The binder covers a largely helical surface of DnrO, a protein from Pseudomonadota, where nonpolar patches lie among charged and polar side chains.

Target sequence: MRSTKVSISLMLVMSFVTADAAETDHHHHGDAGTALQRNAGQLWMTDAALRESMAALRVTFASHHQEIHNGSLSADGYTSLATTTENTIARVIAQCQLEPEADAQLHLILSKLMDAAQEMRHTTDLSHARRAAIQAINALNAYPEHFDDPSFVPIEEREVSVLKSSAIDKEPSSPHP

Starting binder, a 63-residue minibinder: MRKSEKYLRETLKLFAGYIRRALRKLINNPEEFTDEDEFVLDIYKALQKKAARYIEEEEKEEQ

The two are predicted to dock like this:
């Protein structure tokens, strides 16, 4: 039974039309307001709802990370990632209760996740879907760099042991000065 | 400008395209309206509720 049809949507369409005009004016400020920032050099506080949702989303992307990297994930796989991502975004927005400044920063991450999810769902071009999934992973990896969630480990291949950092170790055999 | 007002403008702008597209389907092409579009509108409702809470909290602190 679905009774969540939103009649207020009609009024808000009109607001969004005027917001587009204001958005054009807002476009002129174009600075730190759109870039992720820390809280005066410190990480933003999180709550349990945020941490649980982000952890679940991390697990989902990490479990497909090799298939994404190798280009072997199916179209159904990308659709599944998109659905899980969108459900997570809705849950976070509805349930987390952060300080307003932290919440604004979180929404920068959430919007990148939303863009990626829409791209993954919108196309059957697997190379395009793969690039979108990588953008989602990058957004997820930005989260622990700005938010205090110590249990969220960035998503990487099993590169900690396999890559051995032989390319990124301090053996800079590259021709840098 | 108040931080809650800046938050509201920036956050709504980030999702405006998705919300507008879903609303246009609901109004003009309801047969094409999908569960995905309904999900987008659920996000919009959650954003409105949160923004209203932030504005109210700031007004209380100003008194």
């Amino acid at each position: 039974m679905r009774s969540t049809k939103v009649s207020i949507s009609l009024m808000l369409v009109m607001s969004f039309v005027t917001a587009d005009a204001a958005e054009t004016d807002h476009h002129h400020h174009g600075d730190a307001g759109t870039a992720l920032q820390r809280n005066a050099g410190q990480l933003w506080m999180t709550d349990a709802a945020l941490r649980e949702s982000m952890a679940a989303l991390r697990v989902t992307f990490a479990s497909h990370h090799q298939e994404i990297h190798n280009g072997s994930l199916s179209a159904d796989g990308y659709t599944s990632l998109a659905t899980t991502t969108e459900n997570t975004i809705a849950r976070v927005i509805a349930q987390c209760q952060l300080e307003p400044e932290a919440d604004a920063q979180l929404h920068l991450i959430l919007s990148k996740l939303m863009d990626a999810a829409q791209e993954m769902r919108h196309t059957t071009d697997l190379s395009h879907a793969r690039r979108a999934a990588i953008q989602a992973i990058n957004a997820l990896n930005a989260y622990p760099e700005h938010f205090d969630d110590p249990s969220f480990v960035p998503i990487e291949e099993r590169e900690v042991s396999v890559l051995k950092s032989s390319a990124i170790d301090k053996e800079p055999s590259s021709p840098h000065p | 400008m108040r931080k809650s007002e800046k938050y509201l403008r920036e956050t709504l702008k980030l999702f405006a395209g998705y919300i507008r597209r879903a609303l246009r389907k609901l109004i003009n092409n309801p047969e094409e309206f999908t569960d995905e579009d309904e999900f987008v509108l659920d996000i919009y409702k959650a954003l409105q509720k949160k923004a209203a809470r932030y504005i109210e909290e700031e007004e209380k602190e100003e008194q």

Initially, the binder's first helix lies along target D103, H107, S111 and M114, and its second runs past target E86, A90 and I93 to P100. Each step mutates the incumbent, the best binder so far. All structures, and all gains, losses and ties, are computational estimates, not measurements.

## Step 1: K13A

K13A leaves the ranking essentially unchanged. In the first helix, the lysine only grazes target E23, and alanine has no lasting contact. The pose shifts, but the long side chain appears dispensable. The starting design remains the incumbent.

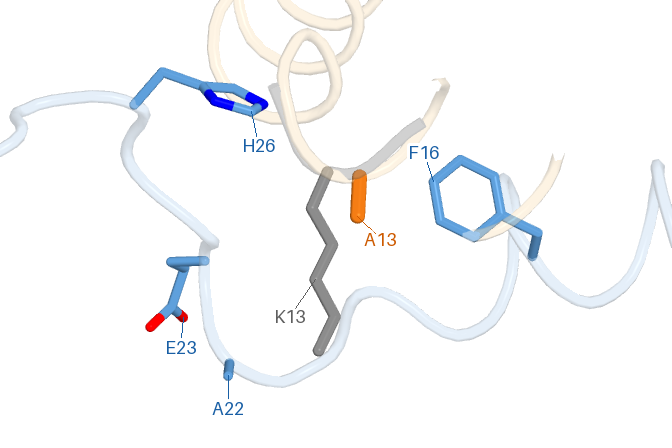
K13A near target F16, A22, E23 and H26, with the old side chain gray, the new one orange and target residues blue. Only one of the repeated predictions is pictured each time, with dashes for its possible hydrogen bonds; only those that persist from model to model count as bonds in the text.

## Step 2: E38F

E38F is predicted to strengthen binding and is kept. Neither residue at this second-helix position contacts the target consistently, so the benefit may be indirect. As the pose shifts, binder F15 gains packing against target I93, and binder R21 and E36 bond to target D25 and H122, respectively. Binder L23 and F39 lose contact with target V13 and M114.

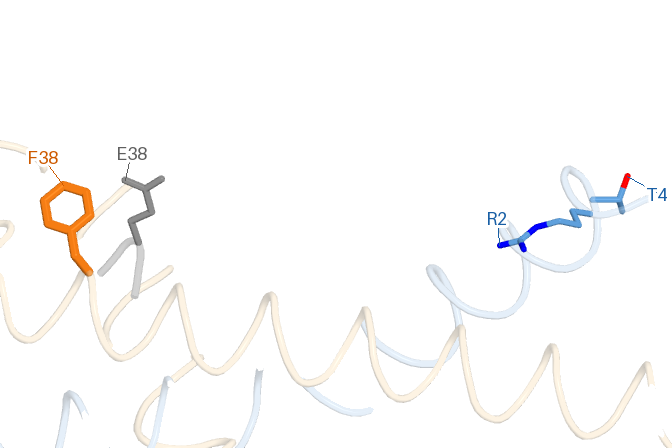
E38F beside target R2 and T4.

## Step 3: F33L/Y54F

F33L/Y54F ranks higher and becomes the incumbent. Loop position 33 has no stable target contact before or after. In the second helix, F54 still packs against target P100 but gives up the tyrosine's hydrogen bonds to target D103 and the L98 backbone. Those bonds seem expendable, although the contacts do not explain the gain and neither mutation can be credited alone.

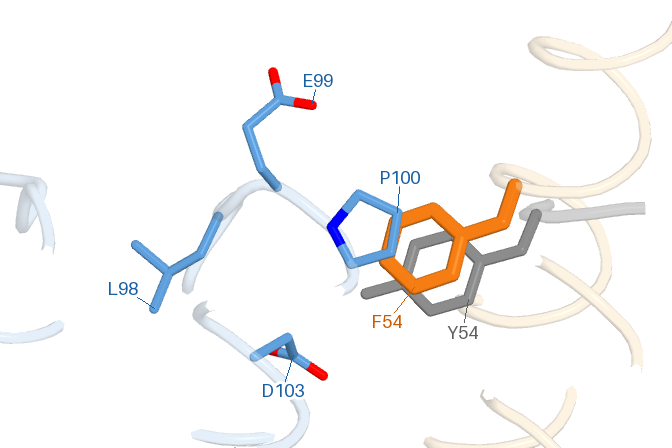
Y54F with target L98, E99, P100 and D103.

## Step 4: K13L/I43T/A51N/R53E

K13L/I43T/A51N/R53E is a poorer predicted binder and is discarded. In a different pose, position 13 trades target F16 for E86 and M114, N51 hydrogen-bonds to the target A94 backbone, and E53 loses the arginine's glancing contacts. The smaller, polar T43 keeps none of the isoleucine's packing against target A90, I93 and M114, a plausible but unisolated cause.

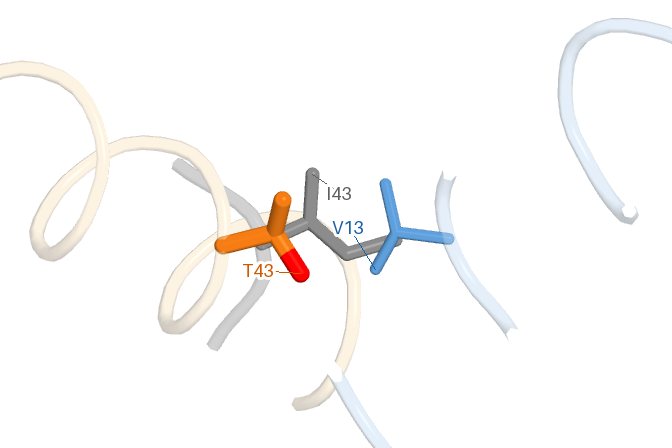
I43T near target V13, with the old binder laid onto the new pose.

## Step 5: K3G/R20M/E36K/I43Y

K3G/R20M/E36K/I43Y ranks far lower and is dropped. No reliable pose emerges. The mutations remove the side chains that form salt bridges from binder K3, R20 and E36 to target E101, D20 and R121, respectively. They also put a bulky tyrosine where binder I43 meets a nonpolar patch. Any of these changes could contribute.

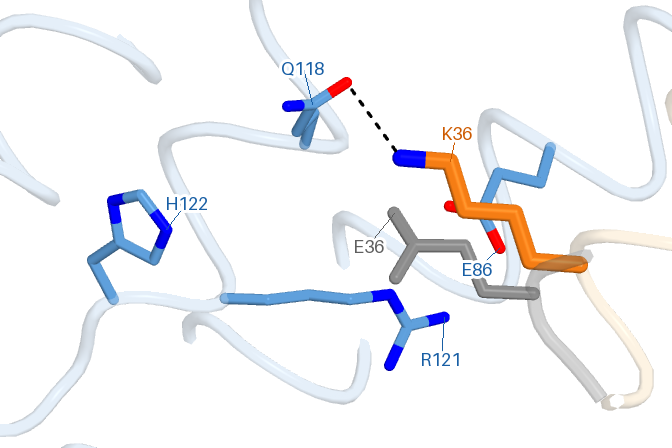
E36K with target E86, Q118, R121 and H122.

## Step 6: T11V

T11V is predicted to weaken binding greatly, so the incumbent stands. Binder T11, in the first helix, rests against target H107, whereas the variant cannot be placed with confidence. Valine is about the same size and lacks the hydroxyl, but no hydrogen bond to the target is seen for the threonine, leaving the drop unexplained.

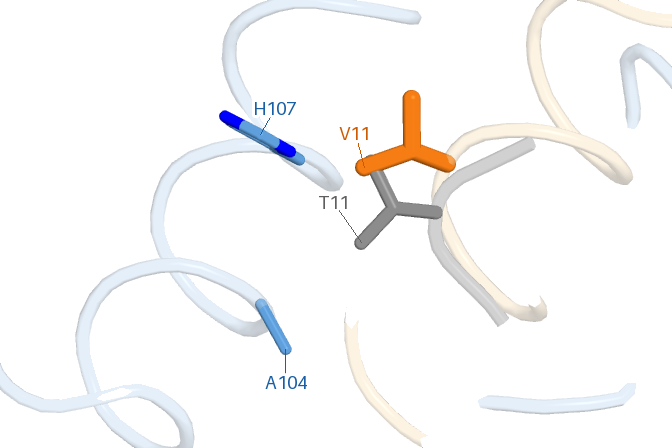
T11V near target A104 and H107, with the variant laid onto the earlier pose.

## Step 7: F15Y

F15Y is superior by the score and is carried forward. This first-helix ring retains its packing against target H107, S111 and M114, loses L110, and gains a hydrogen bond to H107. The added hydroxyl probably suits a site where a histidine borders nonpolar surface. Binder T11 also picks up target A104.

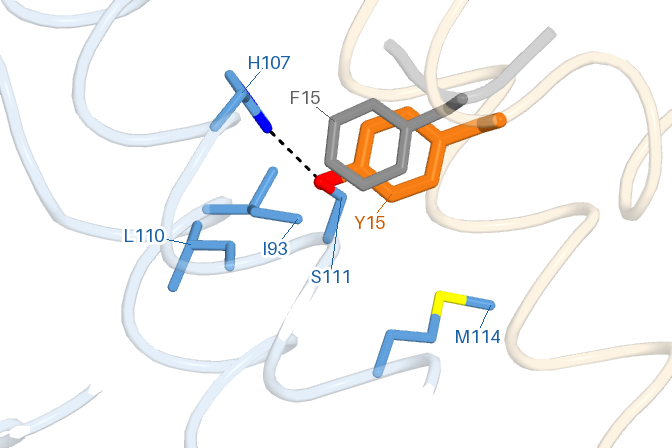
F15Y among target I93, H107, L110, S111 and M114.

## Step 8: D42F

D42F gives a better predicted binder, the new incumbent. The second-helix aspartate has no persistent partner, while phenylalanine lies against target A90 and A94. These small nonpolar residues plausibly leave room for a ring and offer little to a carboxylate. Binder R20 also gains a salt bridge to target D25.

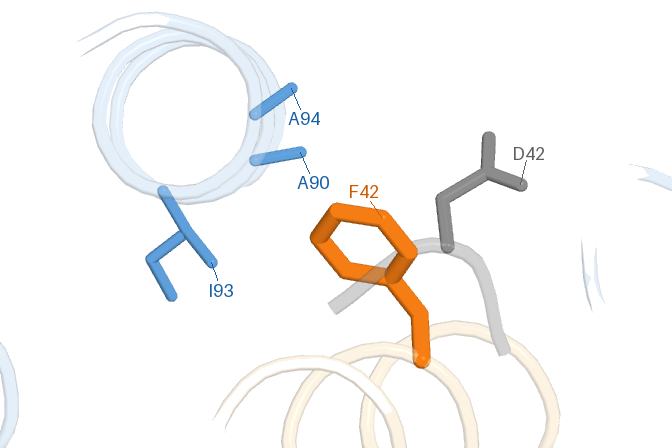
D42F with target A90, I93 and A94.

## Step 9: T11V/K13G

T11V/K13G ranks level with the incumbent and is not adopted. In a shifted pose, binder V11 touches target A104 and H107 just as threonine does, and binder G13 merely brushes target F16. Given step 6, valine's effect seems to depend on context, whether the accompanying glycine or the mutations adopted since.

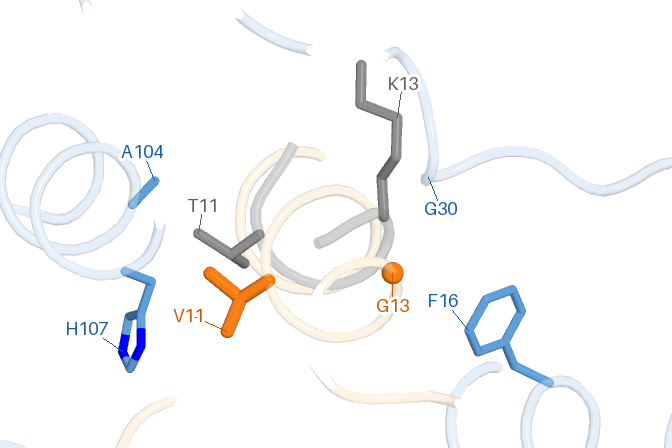
T11V/K13G with target F16, G30, A104 and H107.

## Step 10: Y7K/T11W/L14H/F54M

Y7K/T11W/L14H/F54M is far inferior by the score and is set aside. Its pose is uncertain. Binder Y7, T11 and L14 had formed a continuous strip over target D103, A104, H107, L108 and S111, with F54 on target P100. Losing the Y7 ring and its hydrogen bond to D103, crowding position 11, or altering the other two contacts could each be responsible.

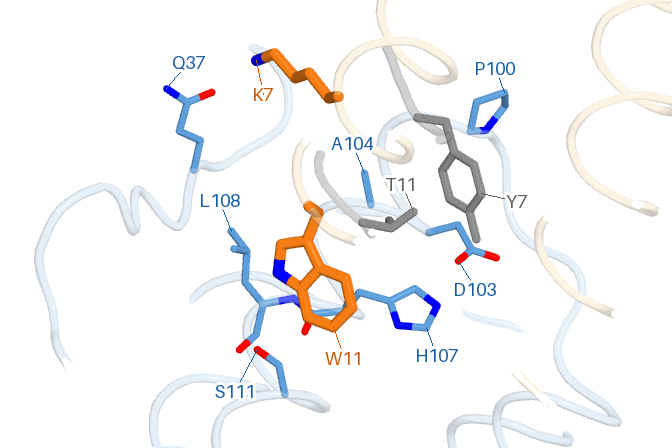
Y7K/T11W near target P100, D103, A104 and H107, with the variant laid onto the earlier pose.

## Step 11: F39E

F39E ranks much worse and is not retained. From the second helix, the phenylalanine spans target E86, I89, A90 and M114; the variant has no dependable pose. Glutamate would remove the ring and bring negative charge next to target E86, both probably unfavorable.

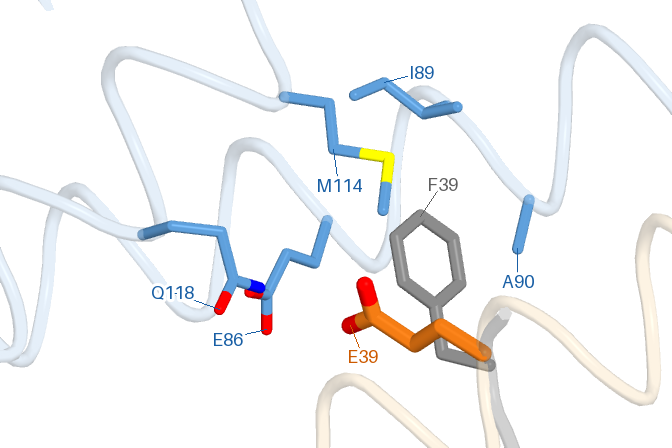
F39E near target E86, I89, A90 and M114, with the variant laid onto the earlier pose.

## Step 12: I27A

I27A makes no appreciable difference to predicted binding, and the incumbent stays. This first-helix position touches target L10 in the starting design, but by now neither isoleucine nor alanine holds a target contact, which may explain the tolerance.

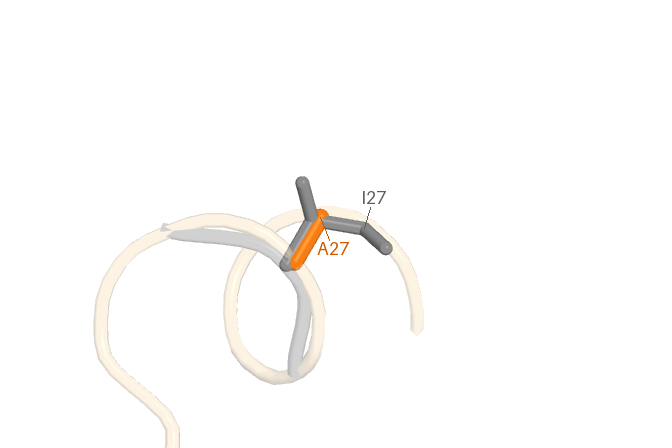
I27A, with the old binder laid onto the new pose and no target residue close enough to draw.

## Step 13: K3Q/L14Q/L23V/K45I

K3Q/L14Q/L23V/K45I ranks lower and is discarded. The pose shifts, and binder Q3 packs against target P100 in place of the lysine's salt bridge to E101. Binder Q14 keeps target L108 and S111 but loses H107, so a polar amide may fit less well than leucine. Positions 23 and 45 have little or no contact in either design. The individual effects cannot be separated.

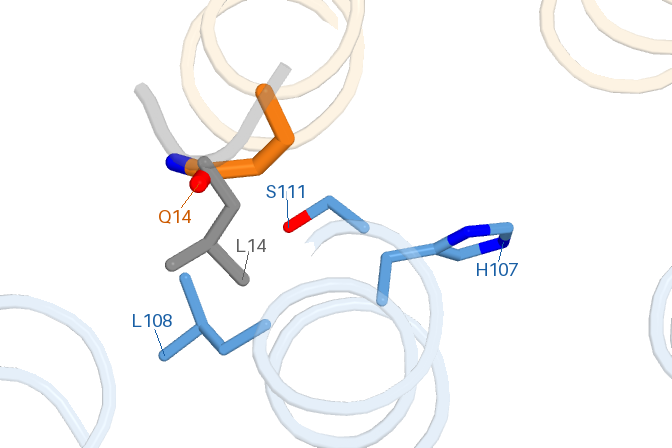
L14Q with target H107, L108 and S111.

## Step 14: L8R

L8R is a much poorer predicted binder, leaving the incumbent in place. The first-helix leucine has no regular target contact, and the variant yields no trustworthy pose, so contacts do not explain the loss. One possibility is that leucine supports the binder's own fold in a way that charged arginine cannot.

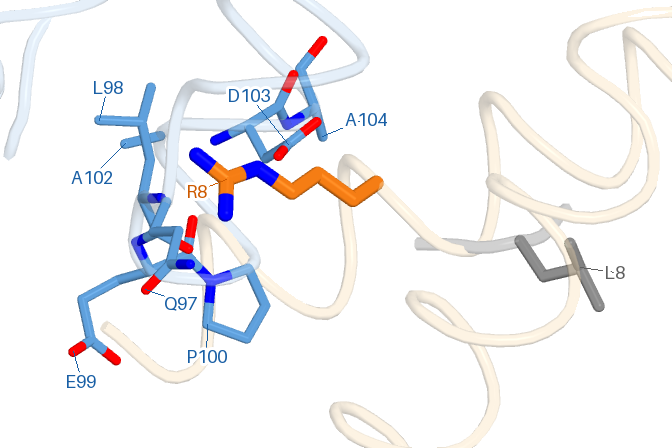
L8R near target Q97, L98, P100 and D103, with the variant laid onto the earlier pose.

## Step 15: K13G/Y18K/L26H/L47V

K13G/Y18K/L26H/L47V is predicted to strengthen binding, and all four mutations are kept. In the first helix, K18 preserves packing against target M114, replaces the tyrosine's hydrogen bond to D115 with a salt bridge, and hydrogen-bonds to Q118. Binder G13 has no steady partner, H26 skims target S3 and V6, and V47 largely withdraws from target H107. The pose shifts, bringing binder V40 onto target M114. The new charge pair is a plausible contributor, but is not tested alone.

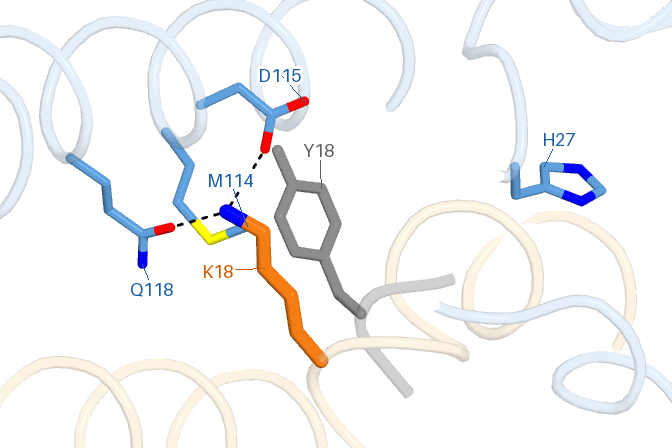
Y18K with target H27, M114, D115 and Q118.

## Step 16: F39L

F39L ranks far worse and is not adopted. The phenylalanine covers target E86, I89 and M114, while the leucine variant has no well-defined pose. Together with F39E, this suggests that the site depends on the ring's size or shape, and that hydrophobicity alone is insufficient.

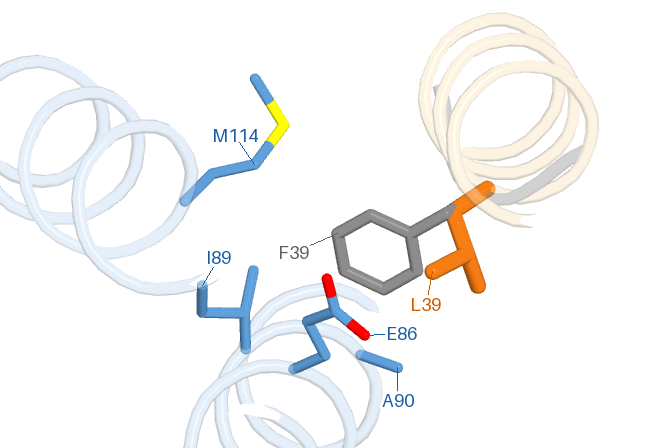
F39L near target E86, I89, A90 and M114, with the variant laid onto the earlier pose.

## The final design and the target's preferences

The best design is that of step 15, which ranks far higher than the start and has a confidently predicted interface. It carries K13G/F15Y/Y18K/L26H/F33L/E38F/D42F/L47V/Y54F.

Final sequence: MRKSEKYLRETLGLYAGKIRRALRKHINNPEELTDEDFFVLFIYKAVQKKAARFIEEEEKEEQ

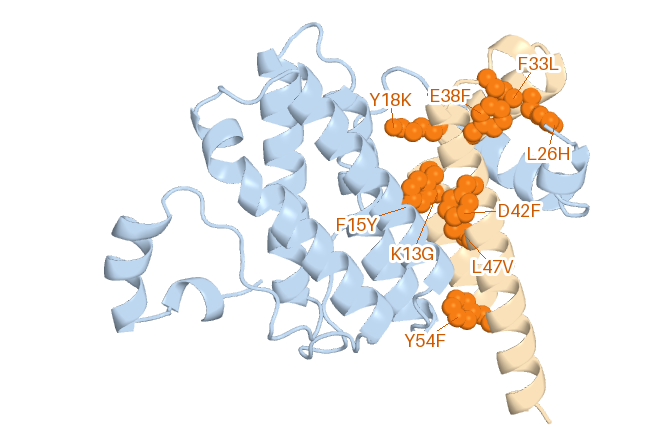
The final complex, with the target pale blue, the binder pale orange and side chains that differ from the start as orange spheres.

The predictions favor aromatic binder residues at three sites: F39 over target I89 and M114, F42 over target A90, and Y15 hydrogen-bonding to target H107. Single mutations support each, as they do F38, whose role is less clear. Less directly supported are binder Y7, T11 and L14 along the target helix from D103 to S111, nonpolar I43 against target I93, and the F54 ring on target P100. In the final model, binder K18 and K50 supply positive charge opposite target D115 and D103, respectively.

Binder positions 13 and 27 tolerate alanine. The predictions disfavor glutamate or leucine at 39, arginine at 8 despite its lack of target contact, and replacing several interface residues together as in steps 4, 5, 10 and 13. Valine at 11 is a risk that appears to depend on the surrounding sequence.